The target is a GGDEF domain-containing protein from Ruminococcus, and the chain used here may be only one domain of it. The binder is a minibinder of 85 residues.

Target sequence: MTISDKYDVQTGYLKKEAFEEFADMAEREDKFKSVPIGVLFTDINDLKKYHDYYGHAMSDLQIRKVALVIEEATKCRGEYYRFGGDEFVVVFRGFNKETFDRYMKCIADVRESLESISFAAGECYTESAKDIRVALKTAYENMRSDKERYHARHP

Starting binder sequence: DEERRRRFKEELLDTLELLARVGRSDDDADVQDFFRSKAPILKQIQEVASRGPSDEEAEEIAEALEEILDELRRLLRERRRRRRR

Computed backbone of the complex, before any changes:
């Protein structure tokens, strides 16, 4: 019961509530002051259009594909959260910036190489986990800019 | 309606290509064993998808691919636990 309450059934990702619990703890407890945090925020492009036009089987498949790609490209080294129907967040705890940047390059490479997936992405790295919500907001804003560029090219 | 069937077929074939890329790029023994064990069903799926499946066949294929992706994801998470040591 409690384990199923923490996880999204479709992807096996953690639910947003688990992120909020970690973020609250990280902001409260001094041990997180010097723990670096990398955040990746993603949003699947056109998922609602897929569902509305092609049915739930195609949208469900797309969700699973993107979740797999994100996990594979980052070698399962993150904490993976599903914030909404088309929003995924990955948190990298205790990684140096070089390692985080390497994983972000892997994400960029897979986005460019696979025609069947399309998602917006934005990232932010900070030296203290106490700043995780600021990092999340920055990653979200960067993802939104990426999404707007996508829509400008796909009217 | 023809466009819907065409997109469904493309999505199924693209999912097969994604799985093939993972199998080619990940040299972990458990991952390779997984793809070896799935090779017959993946070949069957590709043959049906390539010839233009009926709506019922396409949904069955999508469900089978979902199960395969779920199994692969669980395998990759289990590999992560072993490597954290």
């Amino acid at each position: 019961m409690t384990i199923s309450d923490k996880y999204d059934v479709q992807t096996g990702y953690l639910k947003k509530e688990a992120f909020e619990e970690f973020a609250d703890m990280a902001e409260r407890e001094d041990k997180f002051k010097s723990v670096p945090i990398g955040v990746l925020f993603t949003d699947i492009n056109d998922l609602k259009k897929y569902h509305d036009y092609y049915g739930h089987a195609m949208s469900d498949l797309q969700i699973r594909k993107v979740a797999l790609v994100i996990e594979e490209a980052t070698k399962c080294r993150g904490e993976y959260y599903r914030f909404g129907g088309d929003e995924f967040v990955v948190v990298f705890r205790g990684f140096n910036k070089e390692t985080f940047d390497r994983y972000m390059k892997c994400i960029a490479d897979v986005r460019e190489s696979l025609e069947s997936i399309s998602f917006a992405a934005g990232e932010c790295y900070t030296e203290s986990a106490k700043d995780i919500r600021v990092a999340l907001k920055t990653a979200y804003e960067n993802m939104r800019s990426d999404k707007e560029r996508y829509h400008a090219r796909h009217p | 309606d023809e466009e819907r069937r065409r997109r469904f077929k493309e999505e199924l074939l693209d999912t097969l290509e994604l799985l093939a890329r993972v199998g080619r790029s990940d040299d972990d023994a458990d991952v390779q064993d997984f793809f070896r064990s799935k090779a017959p069903i993946l070949k069957q799926i590709q043959e049906v998808a390539s010839r233009g499946p009926s709506d019922e066949e396409a949904e069955e294929i999508a469900e089978a691919l979902e199960e395969i992706l779920d199994e692969l994801r669980r395998l990759l998470r289990e590999r992560r636990r072993r490597r954290r040591r």

The structures are computed models, and the verdicts on binding come from predicted interface scores rather than from any measured affinity.

The first mutant took the starting design as its incumbent and carried two mutations, leucine 18 to proline and leucine 76 to alanine. Leu18, on the binder's first helix, packed against the target's Lys65, Leu68 and Val69, while Leu76, on the third helix, made only slight contact with the target's Leu68, Glu72 and Cys76. Within the binder, this pair of changes was predicted to decrease affinity for the target, and by a large margin. Neither new residue was placed with confidence against the target. Proline fits poorly inside a helix, so a disturbed first helix is a likely cause, but the two mutations were never separated. The starting design remained the incumbent.

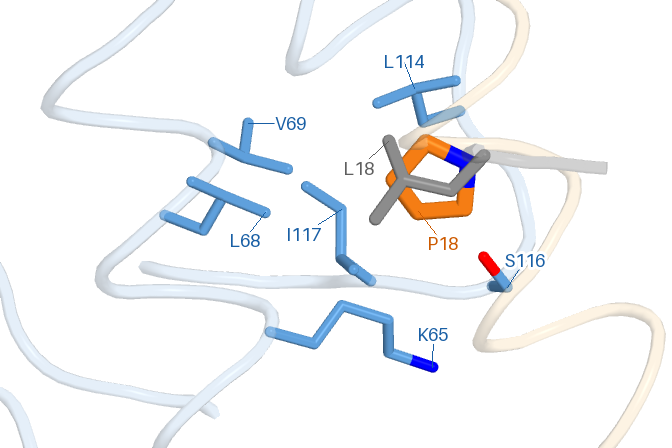
Close-up of leucine 18 to proline, with the old side chain in gray, the new one in orange and target residues including Lys65, Leu68 and Val69 in blue. These views use one predicted model apiece and draw its polar contacts as dashes; the text goes by what most predictions agree on, which may be fewer bonds.

The second mutant changed arginine 4 to glutamate, near the start of the first helix, where Arg4 lay against the ring of the target's Tyr54. Introduce the glutamate and what you got was a predicted decline in binding, plain in size. The model no longer held a confident position for residue 4. A shorter, acidic side chain is probably a poorer partner for this tyrosine-rich patch than arginine. The incumbent stood.

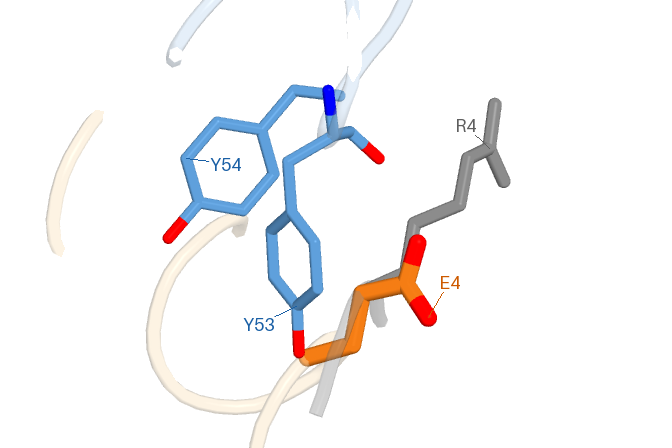
Close-up of arginine 4 to glutamate beside the target's Tyr53 and Tyr54.

Next came arginine 7 to glutamine, one turn further along the same helix. Arg7 hydrogen-bonded to the target's Tyr50 and packed on its Tyr54. Predicted affinity following this mutation, with the incumbent as reference, was maintained. Gln7 lost the hydrogen bond to Tyr50 but still rested on Tyr54, which suggests that the packing mattered more than the bond or the charge. The incumbent was kept.

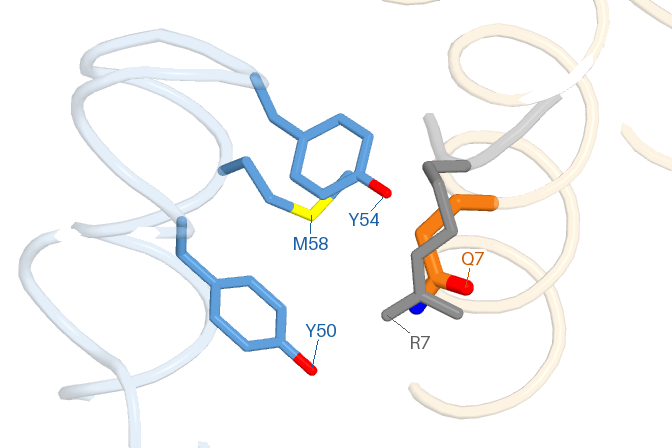
Close-up of arginine 7 to glutamine, with the target's Tyr50, Tyr54 and Met58 drawn.

The next mutant replaced leucine 12 with phenylalanine, again on the first helix. Leu12 had only grazed the target's Leu61. With phenylalanine 12 in place, binding was predicted to improve over the incumbent, by a clear step. Phe12 packed on both Met58 and Leu61 of the target, and nearby the binder's Phe8 now also reached Tyr54, while Arg4 gained a hydrogen bond to the backbone of Tyr53. The likely reason is size: the larger aromatic ring covered greasy target surface that leucine had left mostly untouched. This mutant became the new incumbent.

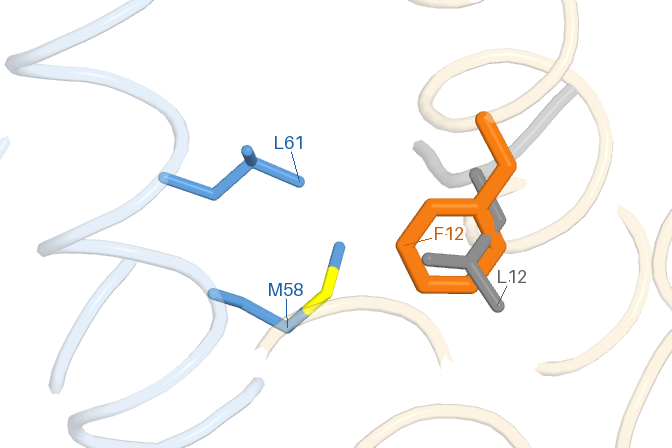
Close-up of leucine 12 to phenylalanine against the target's Met58 and Leu61.

Alanine 62 to tryptophan moved the test to the third helix, where Ala62 packed against the target's equally small Ala57. The effect of this mutation on binding was predicted to be negative, and strongly so. Trp62 did touch Ala57 and Leu61, but the binder's Arg4 lost its packing on Tyr53 and its Asp14 lost a hydrogen bond to Ser116. The inference is that a side chain this large did not fit the close approach of the two surfaces, and the cost showed elsewhere. The incumbent was unchanged.

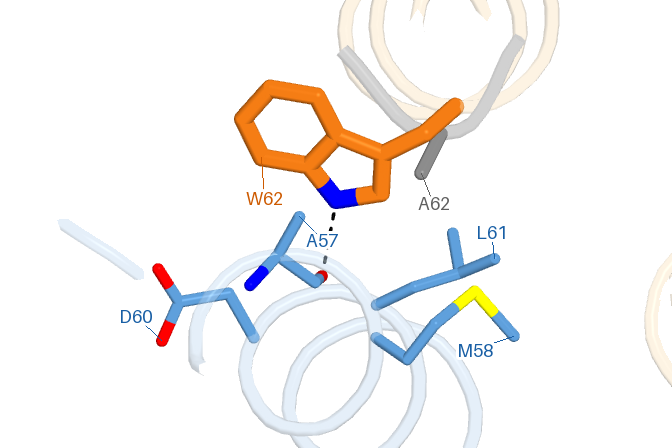
Close-up of alanine 62 to tryptophan, with the target's Ala57, Met58, Asp60 and Leu61 drawn.

The following mutant changed glutamate 59 to phenylalanine, at a third-helix position that made only slight contact with the target's Ala57. Within the binder, this change was predicted not to alter affinity for the target. Phe59 did pack on Ala57, but so small a partner probably offers a large ring little to hold. The incumbent stayed in place.

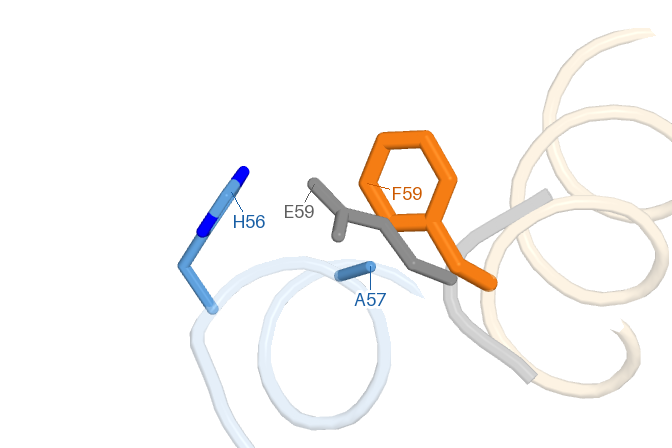
Close-up of glutamate 59 to phenylalanine near the target's His56 and Ala57.

Then glutamate 66 was changed to isoleucine. Glu66, in the middle of the third helix, had mixed surroundings: it formed a salt bridge with the target's Arg64, hydrogen-bonded to the backbone of Leu61 and packed on both, but it also sat close to Asp60, which carries the same negative charge. Introduce the isoleucine and what you got was a large predicted improvement in binding. Ile66 gave up the salt bridge and the hydrogen bond yet kept packing on Asp60, Leu61 and Arg64. Relief from the repulsion by Asp60, together with a greasy surface facing Leu61, plausibly outweighed what was lost. This mutant became the incumbent.

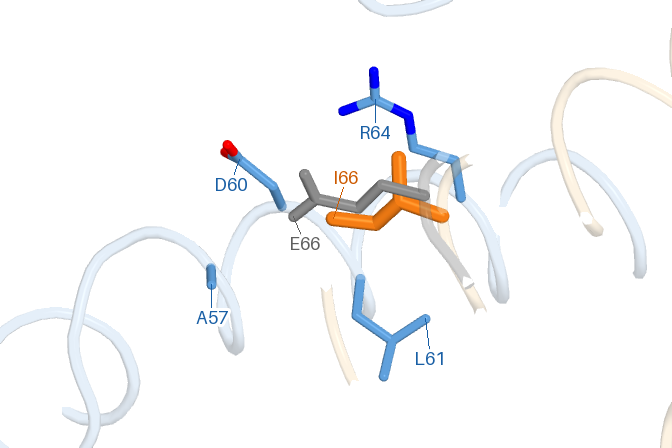
Close-up of glutamate 66 to isoleucine, with the target's Ala57, Asp60, Leu61 and Arg64 drawn.

The next mutant paired glutamate 11 to alanine with threonine 15 to serine, both on the first helix. Glu11 hydrogen-bonded to the target's Tyr50, packed on Tyr50 and Met58, and formed a salt bridge with Lys65; Thr15 hydrogen-bonded to Lys65 and packed on it. Predicted affinity following the double mutation, with the incumbent as reference, was maintained. Ser15 kept both of threonine's contacts, whereas at position 11 only a hydrogen bond from the binder's own backbone to Lys65 remained. The polar contacts of Glu11 may have been worth little on balance, though the pair leaves room for offsetting effects. The incumbent held.

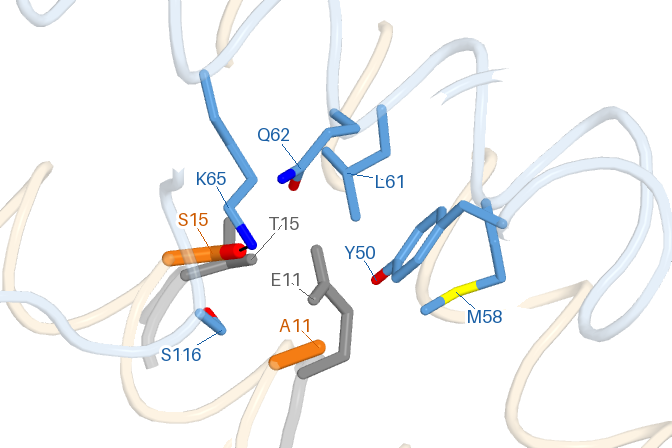
Close-up of glutamate 11 to alanine and threonine 15 to serine, with target residues including Tyr50, Met58 and Lys65 drawn.

Position 62 came up again, this time as alanine 62 to leucine together with arginine 77 to asparagine, both on the third helix. Ala62 still packed on the target's Ala57, and the binder's Arg77 made slight contact with Thr11, Glu71 and Cys76. With both mutations in place, binding was predicted to deteriorate against the incumbent. Leu62 reached Ala57, Met58 and Leu61, and Asn77 packed on Gly12, but the binder's Phe12 lost Met58 and its Phe8 lost Tyr54. Crowding at position 62 would account for this, although the asparagine may have contributed. The incumbent was retained.

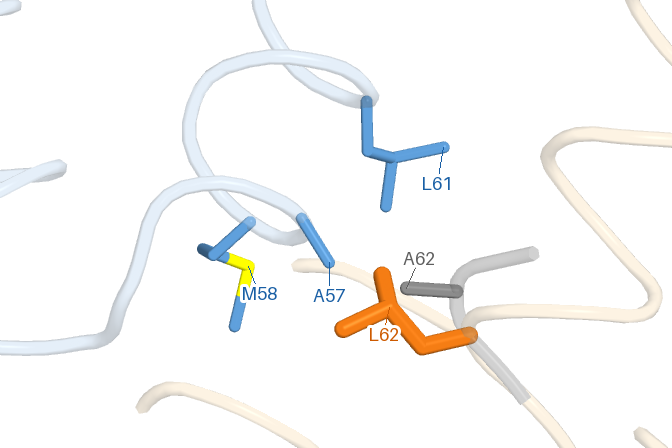
Close-up of alanine 62 to leucine, with the target's Ala57, Met58 and Leu61 drawn.

Isoleucine 66 to histidine tested the other recently changed site, where Ile66 packed on the target's Asp60, Leu61 and Arg64. The effect on binding was predicted to be negative. His66 kept those three partners, added Ala57, and hydrogen-bonded to the backbone of Ala57 and Leu61, so it touched more of the target, not less. A polar ring is probably less at home than isoleucine beside Leu61, and the additional hydrogen bonds did not make up for it. The incumbent remained.

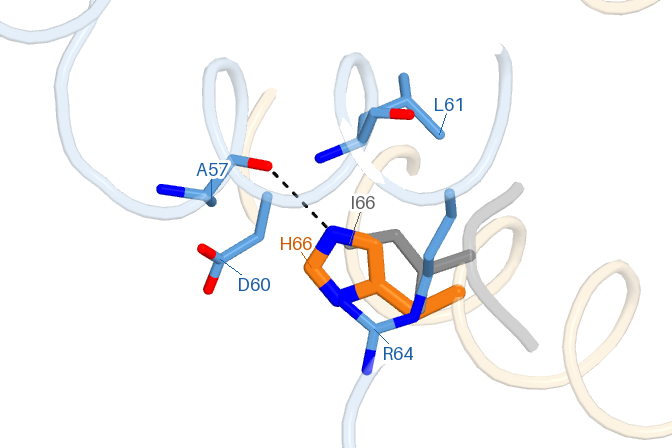
Close-up of isoleucine 66 to histidine, with the target's Ala57, Asp60, Leu61 and Arg64 drawn.

Another double mutant combined glutamate 11 to aspartate with arginine 73 to valine. Glu11 had the Tyr50, Met58 and Lys65 contacts already described. Arg73, on the third helix, hydrogen-bonded to the backbone of the target's Thr11, packed on Thr11, Ala67 and Leu68, and formed a salt bridge with Glu71. Within the binder, these two changes were predicted not to alter affinity for the target. Asp11 kept the bond to Tyr50 but not the salt bridge to Lys65, and Val73 scarcely touched Thr11 and Gly12. The contacts alone do not explain why so much could be lost without a predicted cost. The incumbent stood.

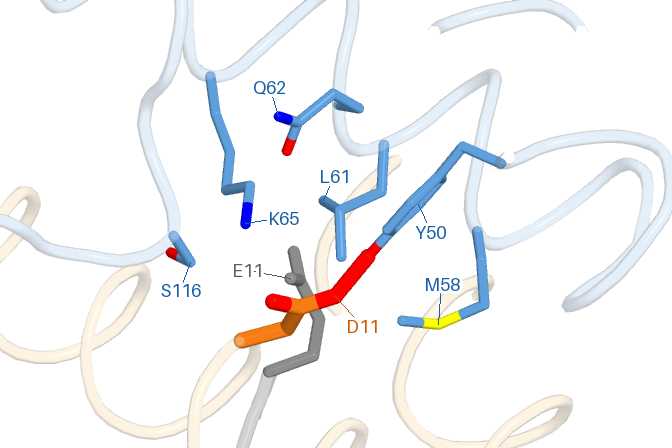
Close-up of glutamate 11 to aspartate, with target residues including Tyr50, Met58 and Lys65 drawn.

The next mutant joined leucine 69 to valine with arginine 80 to glutamate, both on the third helix. Leu69 packed on the target's Arg64. The binder's Arg80 packed on Cys76 and on the target's Arg77, setting two positive charges close together. Introduce the pair and what you got was a predicted improvement in binding, of clear size. Glu80 kept the same packing and formed a salt bridge with the target's Arg77, while Val69 packed on Leu68 as well as Arg64. Turning a repulsion into an attraction is the more obvious explanation, but the valine may share the credit. This mutant became the incumbent.

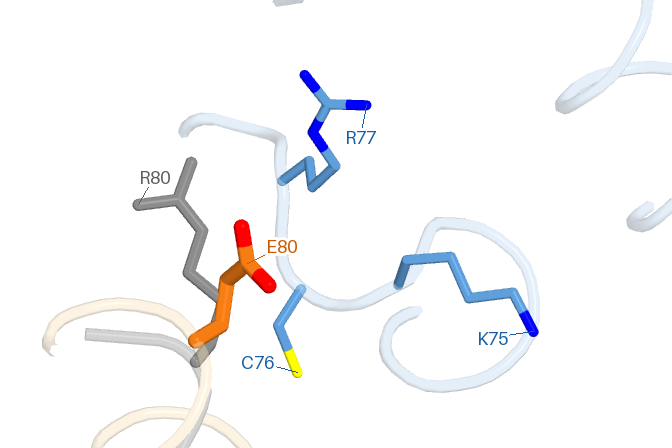
Close-up of arginine 80 to glutamate, with the target's Lys75, Cys76 and Arg77 drawn.

Phenylalanine 8 to tyrosine and serine 25 to arginine came next, at opposite ends of the first helix. Phe8 packed on the target's Tyr54 and Met58, and Ser25 made slight contact with Glu72. Predicted affinity following the two mutations, with the incumbent as reference, was maintained. Tyr8 packed on the same two residues, as one aromatic ring replacing another might, and Arg25 found no lasting partner. The incumbent was kept.

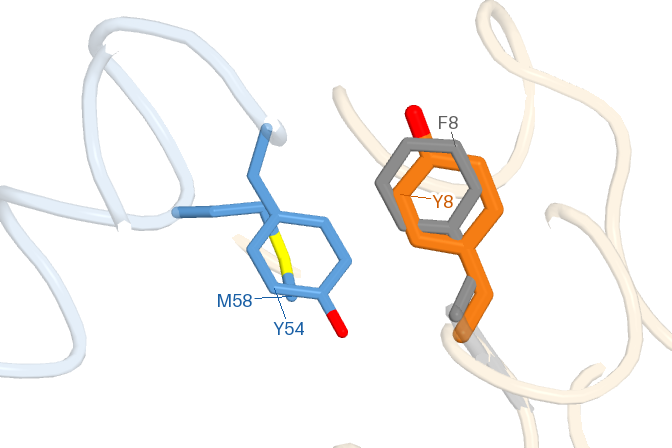
Close-up of phenylalanine 8 to tyrosine against the target's Tyr54 and Met58.

Glutamate 11 to arginine reversed the charge at a now familiar position. In this incumbent, Glu11 hydrogen-bonded to the target's Tyr50 and packed on Tyr50, Tyr54 and Met58, but no longer paired with Lys65. With arginine 11, binding was predicted to hold steady against the incumbent. Arg11 lost the hydrogen bond and kept all three packing contacts, which suggests that charge counts for little here. The incumbent was unchanged.

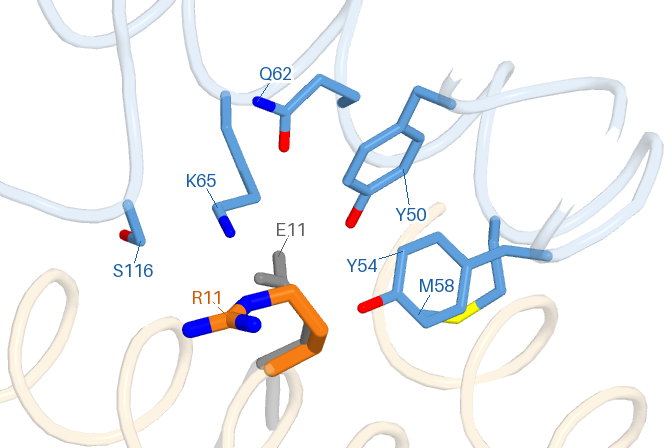
Close-up of glutamate 11 to arginine, with target residues including Tyr50, Tyr54 and Met58 drawn.

Leucine 72 to tyrosine followed, on the third helix, where Leu72 packed on the target's Leu68. The effect on binding was predicted to be neutral. Tyr72 packed on Leu68 too, so the main contact survived the change of side chain, though the binder's Arg77 lost a salt bridge with Glu71. The incumbent stayed.

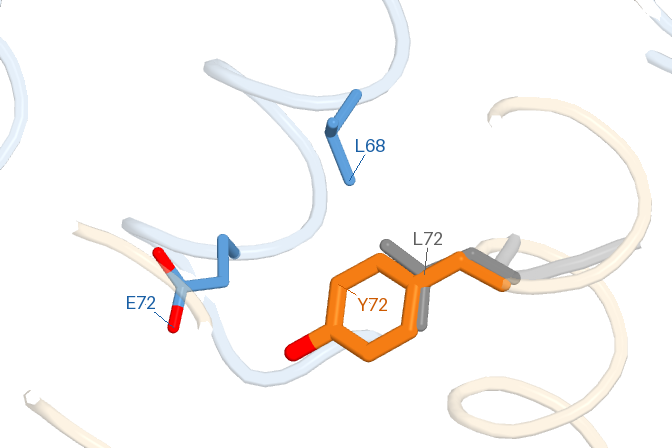
Close-up of leucine 72 to tyrosine, with the target's Leu68 and Glu72 drawn.

Near the end of the third helix, arginine 84 was changed to leucine. Arg84 made only slight contact with the target's Cys76 and Arg77. Within the binder, this change was predicted not to alter affinity for the target. Leu84 had no steady contact at all, and there had been little to lose. The incumbent held.

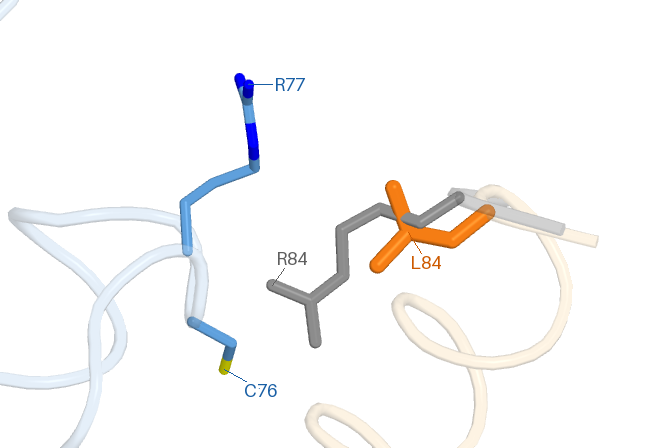
Close-up of arginine 84 to leucine, with the target's Cys76 and Arg77 drawn.

Arginine 4 to methionine returned to the start of the first helix, where Arg4 now hydrogen-bonded to the backbone of the target's Tyr53. Introduce the methionine and what you got was no predicted shift in binding. Met4 gave up that bond but packed on both Tyr53 and Tyr54, a fair exchange for a flexible, greasy side chain beside two aromatic rings. The incumbent was not replaced.

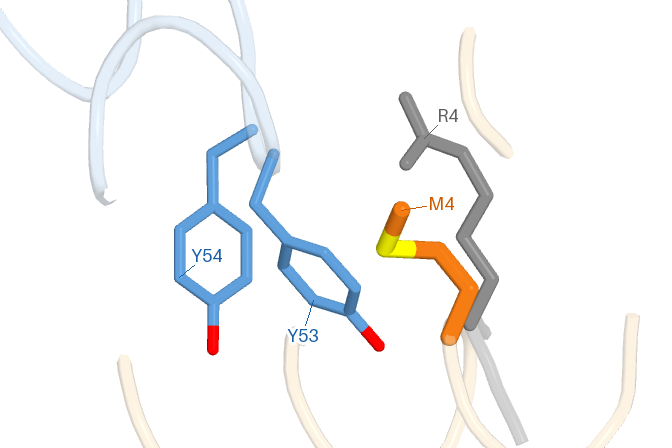
Close-up of arginine 4 to methionine beside the target's Tyr53 and Tyr54.

The best design overall was therefore the one that joined valine 69 and glutamate 80 to the earlier phenylalanine 12 and isoleucine 66. It was predicted to bind far better than the starting design.

Final binder sequence: DEERRRRFKEEFLDTLELLARVGRSDDDADVQDFFRSKAPILKQIQEVASRGPSDEEAEEIAEALIEIVDELRRLLRERERRRRR

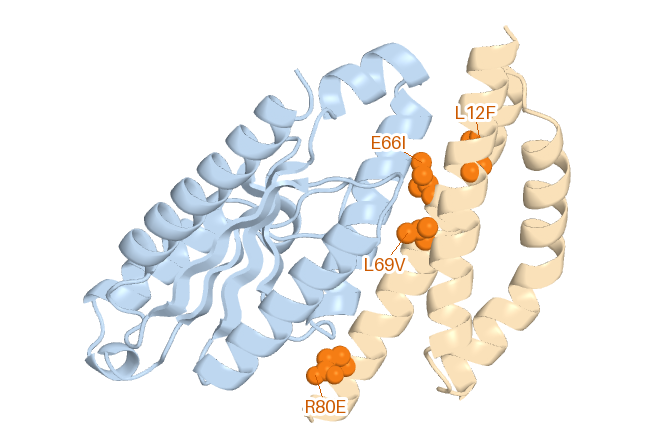
The whole final complex, with the target in pale blue, the binder in pale orange and the side chains that differ from the starting design shown as orange spheres.

What the predictions favor for this target is a binder that lays two helices against a largely greasy surface with charged residues around it. On the first helix, position 12 wants a large aromatic side chain over the target's Met58 and Leu61, and position 8 an aromatic one over Tyr54 and Met58. Leu18 packs well on Lys65, Leu68 and Val69, and proline there is best avoided, though that warning rests on a double mutant. Position 4 tolerates arginine or methionine beside the two tyrosines, but not glutamate. Positions 7 and 11 are forgiving, the latter accepting alanine, aspartate or arginine, with the first two seen only in pairs.

On the third helix, position 66 matters most: isoleucine was favored over both glutamate and histidine, so a greasy side chain suits it better than an acidic or polar one. Position 62 should stay small, since tryptophan was predicted to be much worse, and leucine was worse in a pair. Position 72 can be leucine or tyrosine over Leu68. Glutamate at 80 suits the target's Arg77, and valine at 69 goes with it, though their shares were never separated. The predictions advise against placing like charges together, as at Asp60 and Arg77, and against counting contacts as gains in themselves: the tryptophan and the histidine both touched more of the target and were still predicted to bind less well.